Student: The target is a bacterial HMA domain-containing protein: MEKITVKIEGMMCGMCEAHINDVIRRIYPKAKKLVVSRKRNEAAFVSDEPVDEETLRKSIAETGYTFVSYASEPYEKKGLFG

The starting design is an antibody Fv: VH: QVQLVQSGAEVKKPGASVKVSCRASGYTFTDHDISWVRQAPGQGLEWMGWIFARDDDTDYSQKLQGRVTMTTDTSTNTVYMELRTLQSDDTAVYYCARAPFLFPGAKPEYYEFVWGQGTTVTVSS VL: DVVMTQSPLSLPVTLGQPASISCRSSQSLSSSYGLYAFNWFQQGPGQSPRRLIYKVSNRDSGVPDRFSGSGSGTDFTLKISRVEAEDVGVYYCMQSLNGAWTFGGGTKVEIK

In silico complex, binder last:
């Protein structure tokens, strides 16, 4: 599994977080632990499936929010609920 | 029509706390932030922070971090702003405001910027 | 933090004459969504603020067409083509690019 972190600028309100959540969920419906936070200017999720940075960048850019950066790192699930 | 109606004026002594309410109507309360803005006598507008009613997430201005707490009551569509450890320079009119939800396809009523009528808080010894 | 700088701070005008207020942001608002973050407000004596202009140049509902906004990047302008007595008050620019709001210092418009 990989943890994906995208830095995003322009999330001005709480429904902006919901909007980005919906965009990512549409591309990666099986994404786990998806969190979108305007305070941290980021969206983060865990994926069992390969994530294509260009597809994600393009989809987020089409919304009018600014795609700033992308990071991927190995993720190991911890604990029974984790 | 979207309305924000605030609680009445308050007079406080230094060191006390104040809790101002803001009752919202005319829209889906859990779809929007409410921000608080204050204005000292003869001064400009100072943003204090926002609260998102869906999950009670908050962000406070760095100046007020640690002294301000915002909460909601979704059963009454009300936001509360509490400012602690009051000093004389906290004397101001306190406004709640709902910013528009700004992305393509948003409903027209989400595009409105609405202010409460203001609540005067006077801090004097 | 984004800083918003208004000028002038005080603007005495003659009725029927034009008025112009400038606002400069410390960060560029050039992205299409950044422009949504820029607003002008009017506050009459003893009143709550009222939004006049959103998205740099769009008049809010009920705002007379003598008000116009323009600008891009870091430089923005509010113009009143012919000042009327009801236009007396303080005008503020505001940005909300990343959710936190920053107001300009205000411009007091008064009739001389």
């Amino acid at each position: 599994m990989e943890k994906i972190t995208v830095k995003i600028e322009g999330m001005m309100c709480g429904m902006c977080e919901a909007h980005i959540n919906d965009v990512i969920r549409r591309i990666y419906p099986k994404a786990k632990k998806l969190v979108v936070s305007r305070k941290r200017n980021e969206a983060a999720f865990v994926s069992d499936e390969p994530v294509d940075e260009e597809t994600l960048r393009k989809s987020i850019a089409e919304t009018g929010y600014t795609f700033v950066s992308y990071a991927s790192e190995p993720y190991e699930k911890k604990g029974l609920f984790g | 029509q979207v309305q924000l109606v605030q609680s009445g004026a308050e007079v406080k002594k230094p060191g006390a706390s104040v809790k101002v309410s803001c009752r919202a109507s005319g829209y889906t309360f859990t779809d929007h932030d409410i921000s608080w803005v204050r204005q000292a006598p003869g001064q400009g507008l100072e943003w204090m922070g926002w609260i998102f009613a869906r999950d009670d997430d908050t962000d406070y201005s760095q100046k007020l971090q640690g002294r301000v707490t915002m909460t909601t009551d979704t059963s009454t569509n009300t936001v509360y702003m509490e400012l602690r450890t009051l000093q004389s320079d906290d004397t101001a009119v306190y406004y709640c405001a709902r910013a528009p939800f700004l992305f393509p396809g948003a409903k027209p009523e989400y595009y409105e910027f609405v202010w409460g009528q203001g609540t005067t808080v006077t801090v004097s010894s | 933090d984004v800083v918003m700088t208004q000028s002038p701070l005080s603007l005495p005008v003659t009725l029927g004459q034009p008025a112009s207020i400038s606002c400069r942001s410390s960060q560029s608002l050039s992205s299409s969504y950044g422009l949504y973050a820029f607003n002008w407000f009017q506050q009459g004596p003893g009143q709550s603020p009222r939004r006049l202009i959103y998205k740099v140049s769009n008049r809010d509902s009920g705002v007379p067409d003598r008000f116009s906004g323009s600008g891009s990047g870091t430089d923005f302008t509010l113009k009143i083509s012919r000042v009327e007595a009801e236009d007396v008050g303080v005008y503020y620019c505001m940005q909300s690019l990343n959710g936190a709001w920053t107001f300009g210092g205000g411009t007091k418009v008064e009739i001389k």

How does it sit on the target?

Tutor: All structures and outcomes here come from computation, not from experiment. Numbering is sequential along each chain, and binder residues are marked VH or VL.

VH D33 lies against target C13, hydrogen-bonds to the G14 backbone and forms a salt bridge with R38. VH F52, F101 and F103 cover target C13 to M15 and H19, while VH W50, D57 and D59 gather around target K39. VL Y33 rests on target M12, G64 and Y65. Each variant is made from the best design so far, the template, and compared with it.

Student: What happens with VH D57->N and VL G99->P?

Tutor: VH D57 pairs with target K39 but lies near the like-charged E17, and VL G99 grazes target M11 and M12. Predicted binding is about the same, so the template stays. The asparagine loses both the salt bridge and the repulsion, which may cancel out, and the proline meets target R38.

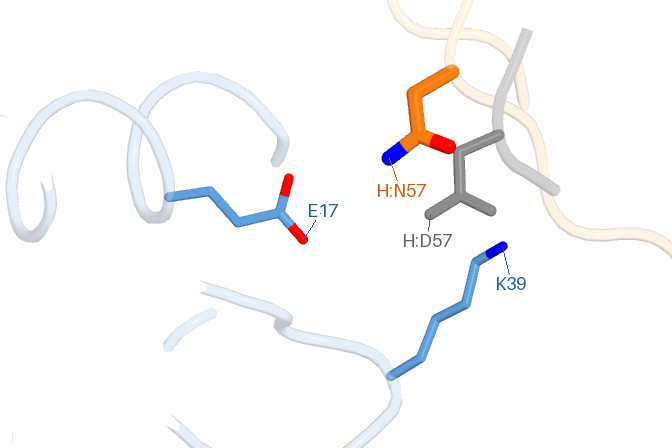
VH D57->N beside target E17 and K39, with the old side chain gray, the new one orange and target residues blue. These views use one predicted model apiece and draw its polar contacts as dashes; the text counts only contacts that most of the models share.

Student: And VH W50->F with VL S96->E?

Tutor: VH W50 lies against target R38 and K39, and VL S96 brushes target M12. The variant comes out level in silico and is set aside. The phenylalanine keeps only the R38 contact, and the glutamate settles against M12. A smaller ring seems tolerable here.

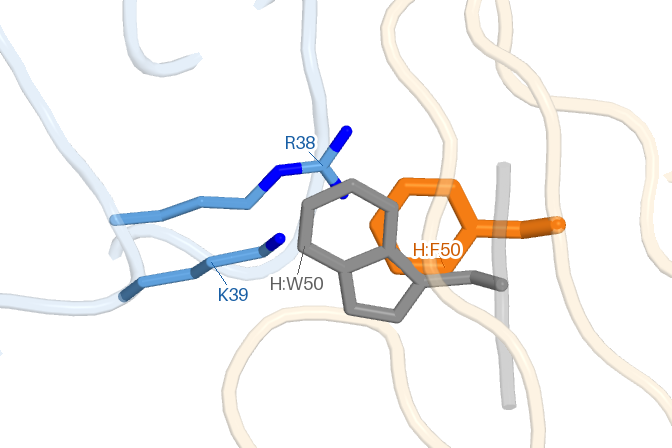
VH W50->F with target R38 and K39.

Student: What about VH D31->S with VL G99->L?

Tutor: VH D31 rests on target M15, while VL G99 only skims target M11 and M12. No real change in binding is predicted, and neither mutation is kept. The serine hardly reaches M15, whereas the leucine contacts target M12, R38 and K39, so a loss may offset a gain.

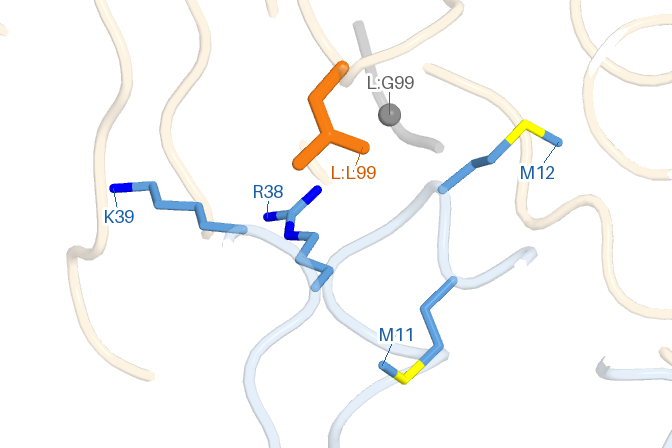
VL G99->L among target M11, M12, R38 and K39.

Student: How do VH D33->N and VH F52->A fare?

Tutor: The aspartate engages target C13, G14 and R38, and the phenylalanine covers G14. This variant is predicted to bind far more weakly and has no reliable pose. Removing a charge partner for R38 and a ring over the exposed glycine probably undermines the site, though their shares cannot be separated.

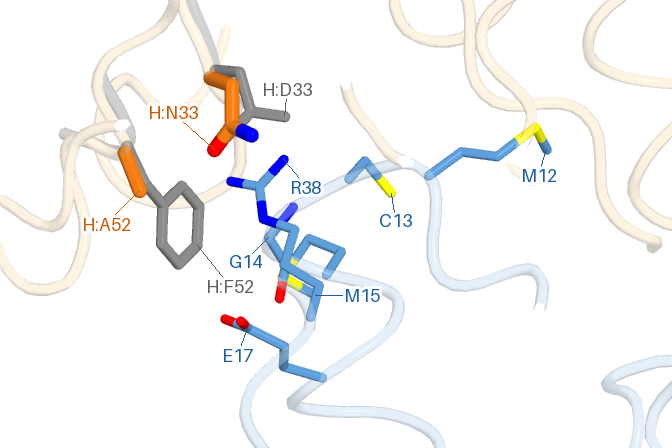
VH D33->N and VH F52->A laid onto the template's pose, near target C13, G14 and R38.

Student: What of VH D31->S with VL S96->D?

Tutor: VH D31 contacts target M15, and VL S96 lightly touches target M12. The pair is expected to hurt, and its placement is too uncertain to read contacts from. The same VH serine appears in an earlier neutral variant, so suspicion falls on the VL aspartate, without proof.

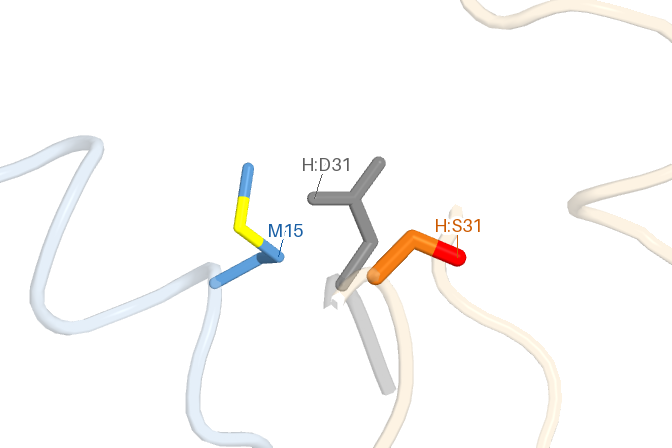
VH D31->S laid onto the template's pose, beside target M15.

Student: And VH W50->Y with VH D57->E?

Tutor: In CDR-H2, the tryptophan leans on target R38 and K39, and the aspartate pairs with K39. This variant outperforms the template in silico and replaces it. The tyrosine lies against R38 and hydrogen-bonds to it, while the longer glutamate makes its salt bridge with R38, though still near target E17. VH F101 also gains target C16. Converging on the arginine likely explains the gain, but neither mutation can take sole credit.

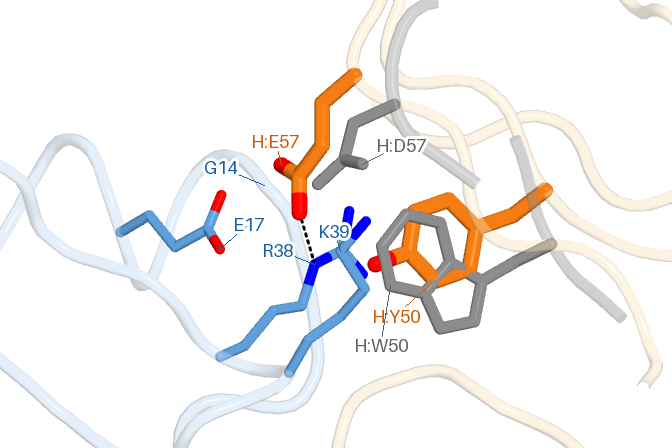
VH W50->Y and VH D57->E with target G14, E17, R38 and K39.

Student: What does VL N98->Y do?

Tutor: In this template, the CDR-L3 asparagine makes glancing contact with target M11, M12, R38 and N41. The mutation is predicted to diminish binding. The tyrosine finds no lasting contact, perhaps because its ring cannot fit where the small amide sits.

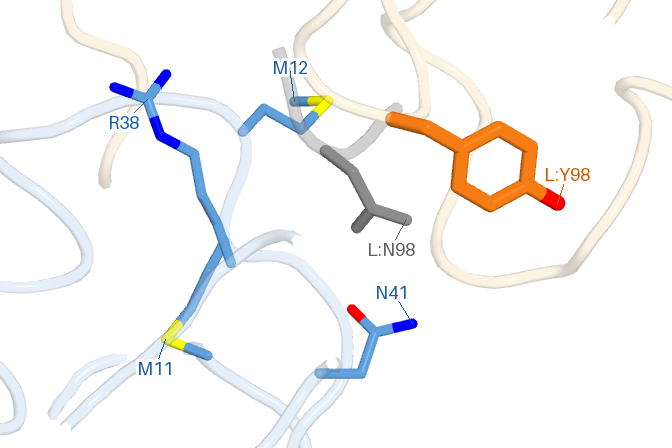
VL N98->Y with target M11, M12, R38 and N41.

Student: How about VL Y33->Q with VL Y36->K?

Tutor: Both are in CDR-L1, where VL Y33 now covers target G10, G64 and Y65, and VL Y36 meets target M12. Together they are predicted to strengthen binding, and both enter the template. The glutamine contacts target E9 and G10 and hydrogen-bonds to T66 and the G64 backbone. The lysine just reaches G64, and VL S31 gains a hydrogen bond to E9. This edge of the site seems to suit polar partners, although neither mutation is tested alone.

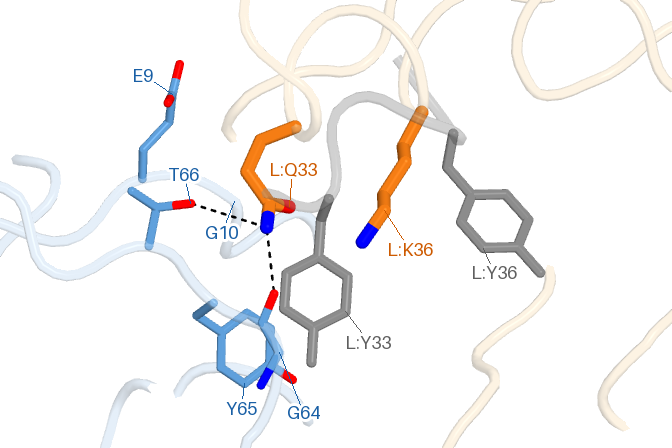
VL Y33->Q and VL Y36->K near target E9, G10, G64, Y65 and T66, with the old binder laid onto the new pose.

Student: And VH D31->I with VL Q33->T?

Tutor: VH D31 now only grazes target M15, while VL Q33 bonds to target G64 and T66. The variant underperforms in silico. The isoleucine sits against M15, but the shorter threonine keeps the T66 bond without the one to G64. VH D33 also loses its packing with target C13, and VL S31 its bond to target E9. These losses plausibly outweigh the added hydrophobic contact.

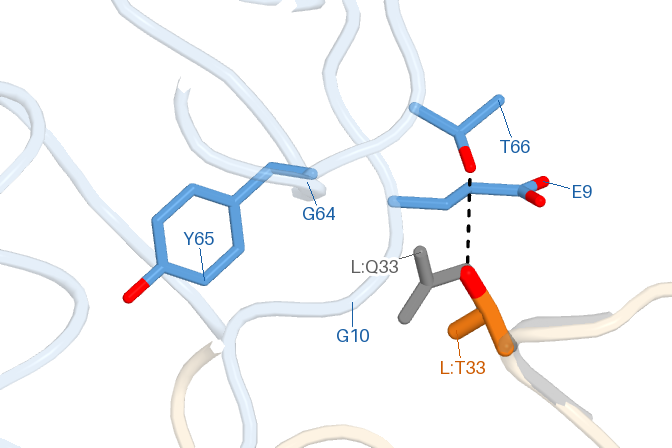
VL Q33->T with target E9, G10, G64, Y65 and T66.

Student: What about VH E57->D alone?

Tutor: The glutamate pairs with target R38, close to E17. Shortening it is predicted to weaken binding. The aspartate stays near E17 but loses the salt bridge, and new contacts from VL L97 to target E9 and VL N98 to target N41 do not compensate. In this template, the extra reach apparently matters.

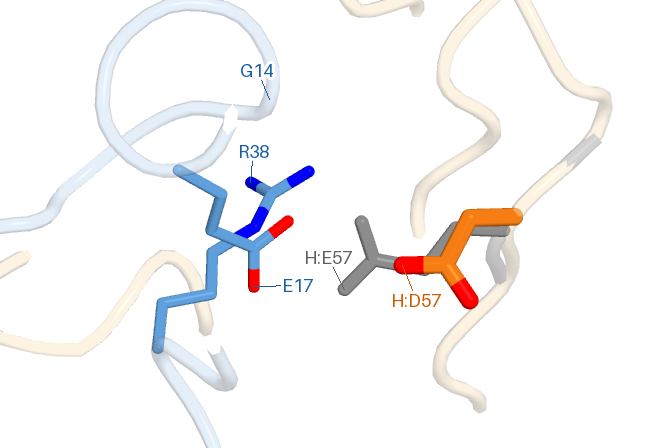
VH E57->D with target G14, E17 and R38.

Student: What follows from VH Y50->K and VH F101->Q?

Tutor: The tyrosine holds target R38, and the CDR-H3 phenylalanine covers target C13 and M15. These mutations are expected to hurt badly, and no dependable pose emerges. Lysine would put a positive charge beside the arginine, and glutamine would offer a polar group to nonpolar, sulfur-bearing side chains. Either could be responsible.

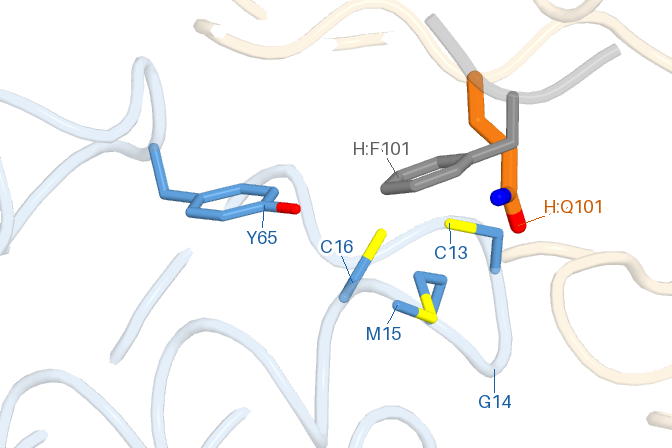
VH F101->Q with target C13, G14, M15, C16 and Y65.

Student: And VH E57->Y with VL L97->H?

Tutor: VH E57 has its salt bridge to target R38, and VL L97 skims target E9, G10 and M12. In silico, the variant underperforms by a wide margin. The tyrosine merely brushes target K39, and the histidine has no stable contact. VH D59 gains a salt bridge to K39 and VL N98 engages R38, while VH T58 loses its backbone bond to K39. Losing the charge pair with R38 is a likely cause.

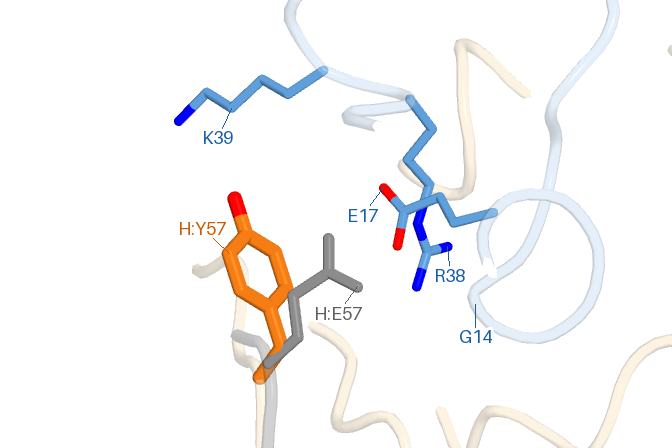
VH E57->Y with target G14, E17, R38 and K39.

Student: What does VH D55->Y do?

Tutor: This CDR-H2 aspartate has no consistent contact with the target. The variant is predicted to bind more tightly and becomes the template. The tyrosine lies on target E17 and A18, in a helix. VH D31 closes on target M15 and VL G99 forms a backbone-to-backbone hydrogen bond with target M12, though VL S31 releases target E9. The ring probably helps by covering more surface while removing a negative charge near E17.

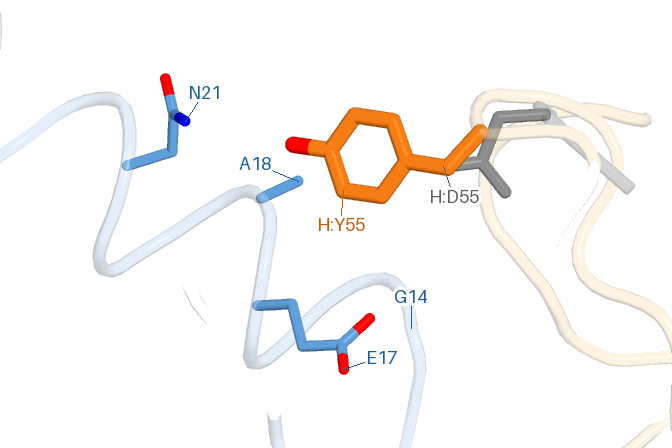
VH D55->Y with target G14, E17, A18 and N21.

Student: How do VH Y50->W and VH Y55->D fare?

Tutor: VH Y50 bonds to target R38, and VH Y55 covers target E17 and A18. Restoring the starting residues is predicted to diminish binding sharply. The tryptophan touches target R38 and K39 without the hydrogen bond, and the aspartate holds nothing. The VH E57 salt bridge and the VL G99 backbone bond also vanish, hinting that VH Y50 helps position R38 for the glutamate.

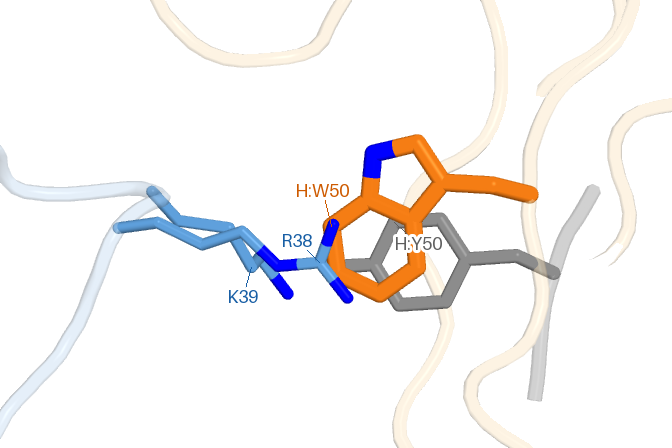
VH Y50->W with target R38 and K39.

Student: What about VH H32->F?

Tutor: This CDR-H1 histidine makes no persistent target contact. Predicted binding is essentially unchanged, so the template stands. The phenylalanine makes none either, which may be why. Elsewhere, VL S31 regains its bond to target E9 as VL G99 loses its bond to target M12.

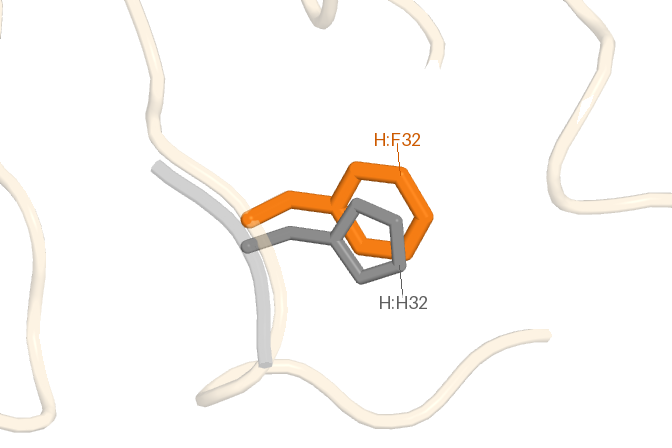
VH H32->F, with no target residue close enough to draw.

Student: And VH E57->Y with VL G34->H?

Tutor: The glutamate pairs with target R38, while the glycine has no regular target partner. Much weaker binding is predicted. The tyrosine rests on target E17 and hydrogen-bonds to the V36 backbone, the histidine stays unengaged, and VL Q33 loses target E9. Both variants with this tyrosine give up the R38 salt bridge, which suggests a shared cause, though each carries a second mutation.

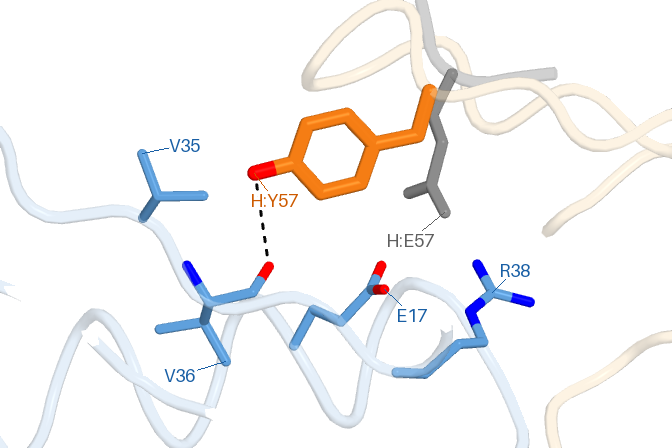
VH E57->Y with target E17, V35, V36 and R38.

Student: Which design is best overall?

Tutor: The one carrying VH W50->Y, D55->Y and D57->E with VL Y33->Q and Y36->K. It far outperforms the start in silico, and its modelled interface is moderately confident.

Its sequence is: VH: QVQLVQSGAEVKKPGASVKVSCRASGYTFTDHDISWVRQAPGQGLEWMGYIFARYDETDYSQKLQGRVTMTTDTSTNTVYMELRTLQSDDTAVYYCARAPFLFPGAKPEYYEFVWGQGTTVTVSS VL: DVVMTQSPLSLPVTLGQPASISCRSSQSLSSSQGLKAFNWFQQGPGQSPRRLIYKVSNRDSGVPDRFSGSGSGTDFTLKISRVEAEDVGVYYCMQSLNGAWTFGGGTKVEIK

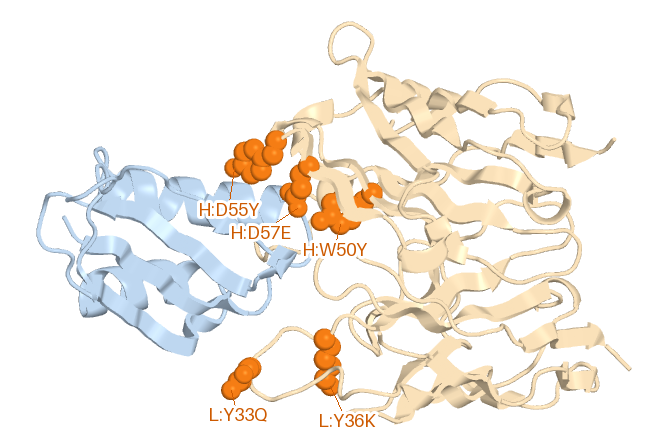
The final complex, with the target pale blue, the binder pale orange and side chains that differ from the start as orange spheres.

Student: So what does this target want from a binder?

Tutor: The predictions favor surrounding target R38 with an aspartate at VH 33, a glutamate at VH 57 and a hydrogen-bonding tyrosine at VH 50, while VH D59 pairs with target K39. They favor aromatic rings along target C13 to H19, supplied by VH F52, Y55, F101 and F103. Near target E9 and G64, they prefer glutamine at VL 33 and lysine at VL 36, taken together, over tyrosines.

They disfavor a shorter acid or a tyrosine at VH 57, and a bulky ring at VL 98. Judging from paired mutations, they also disfavor neutralizing VH 33, placing a positive charge at VH 50, or stripping the rings from VH 52 and 101. Added contacts elsewhere do not appear to make up for a lost salt bridge to target R38.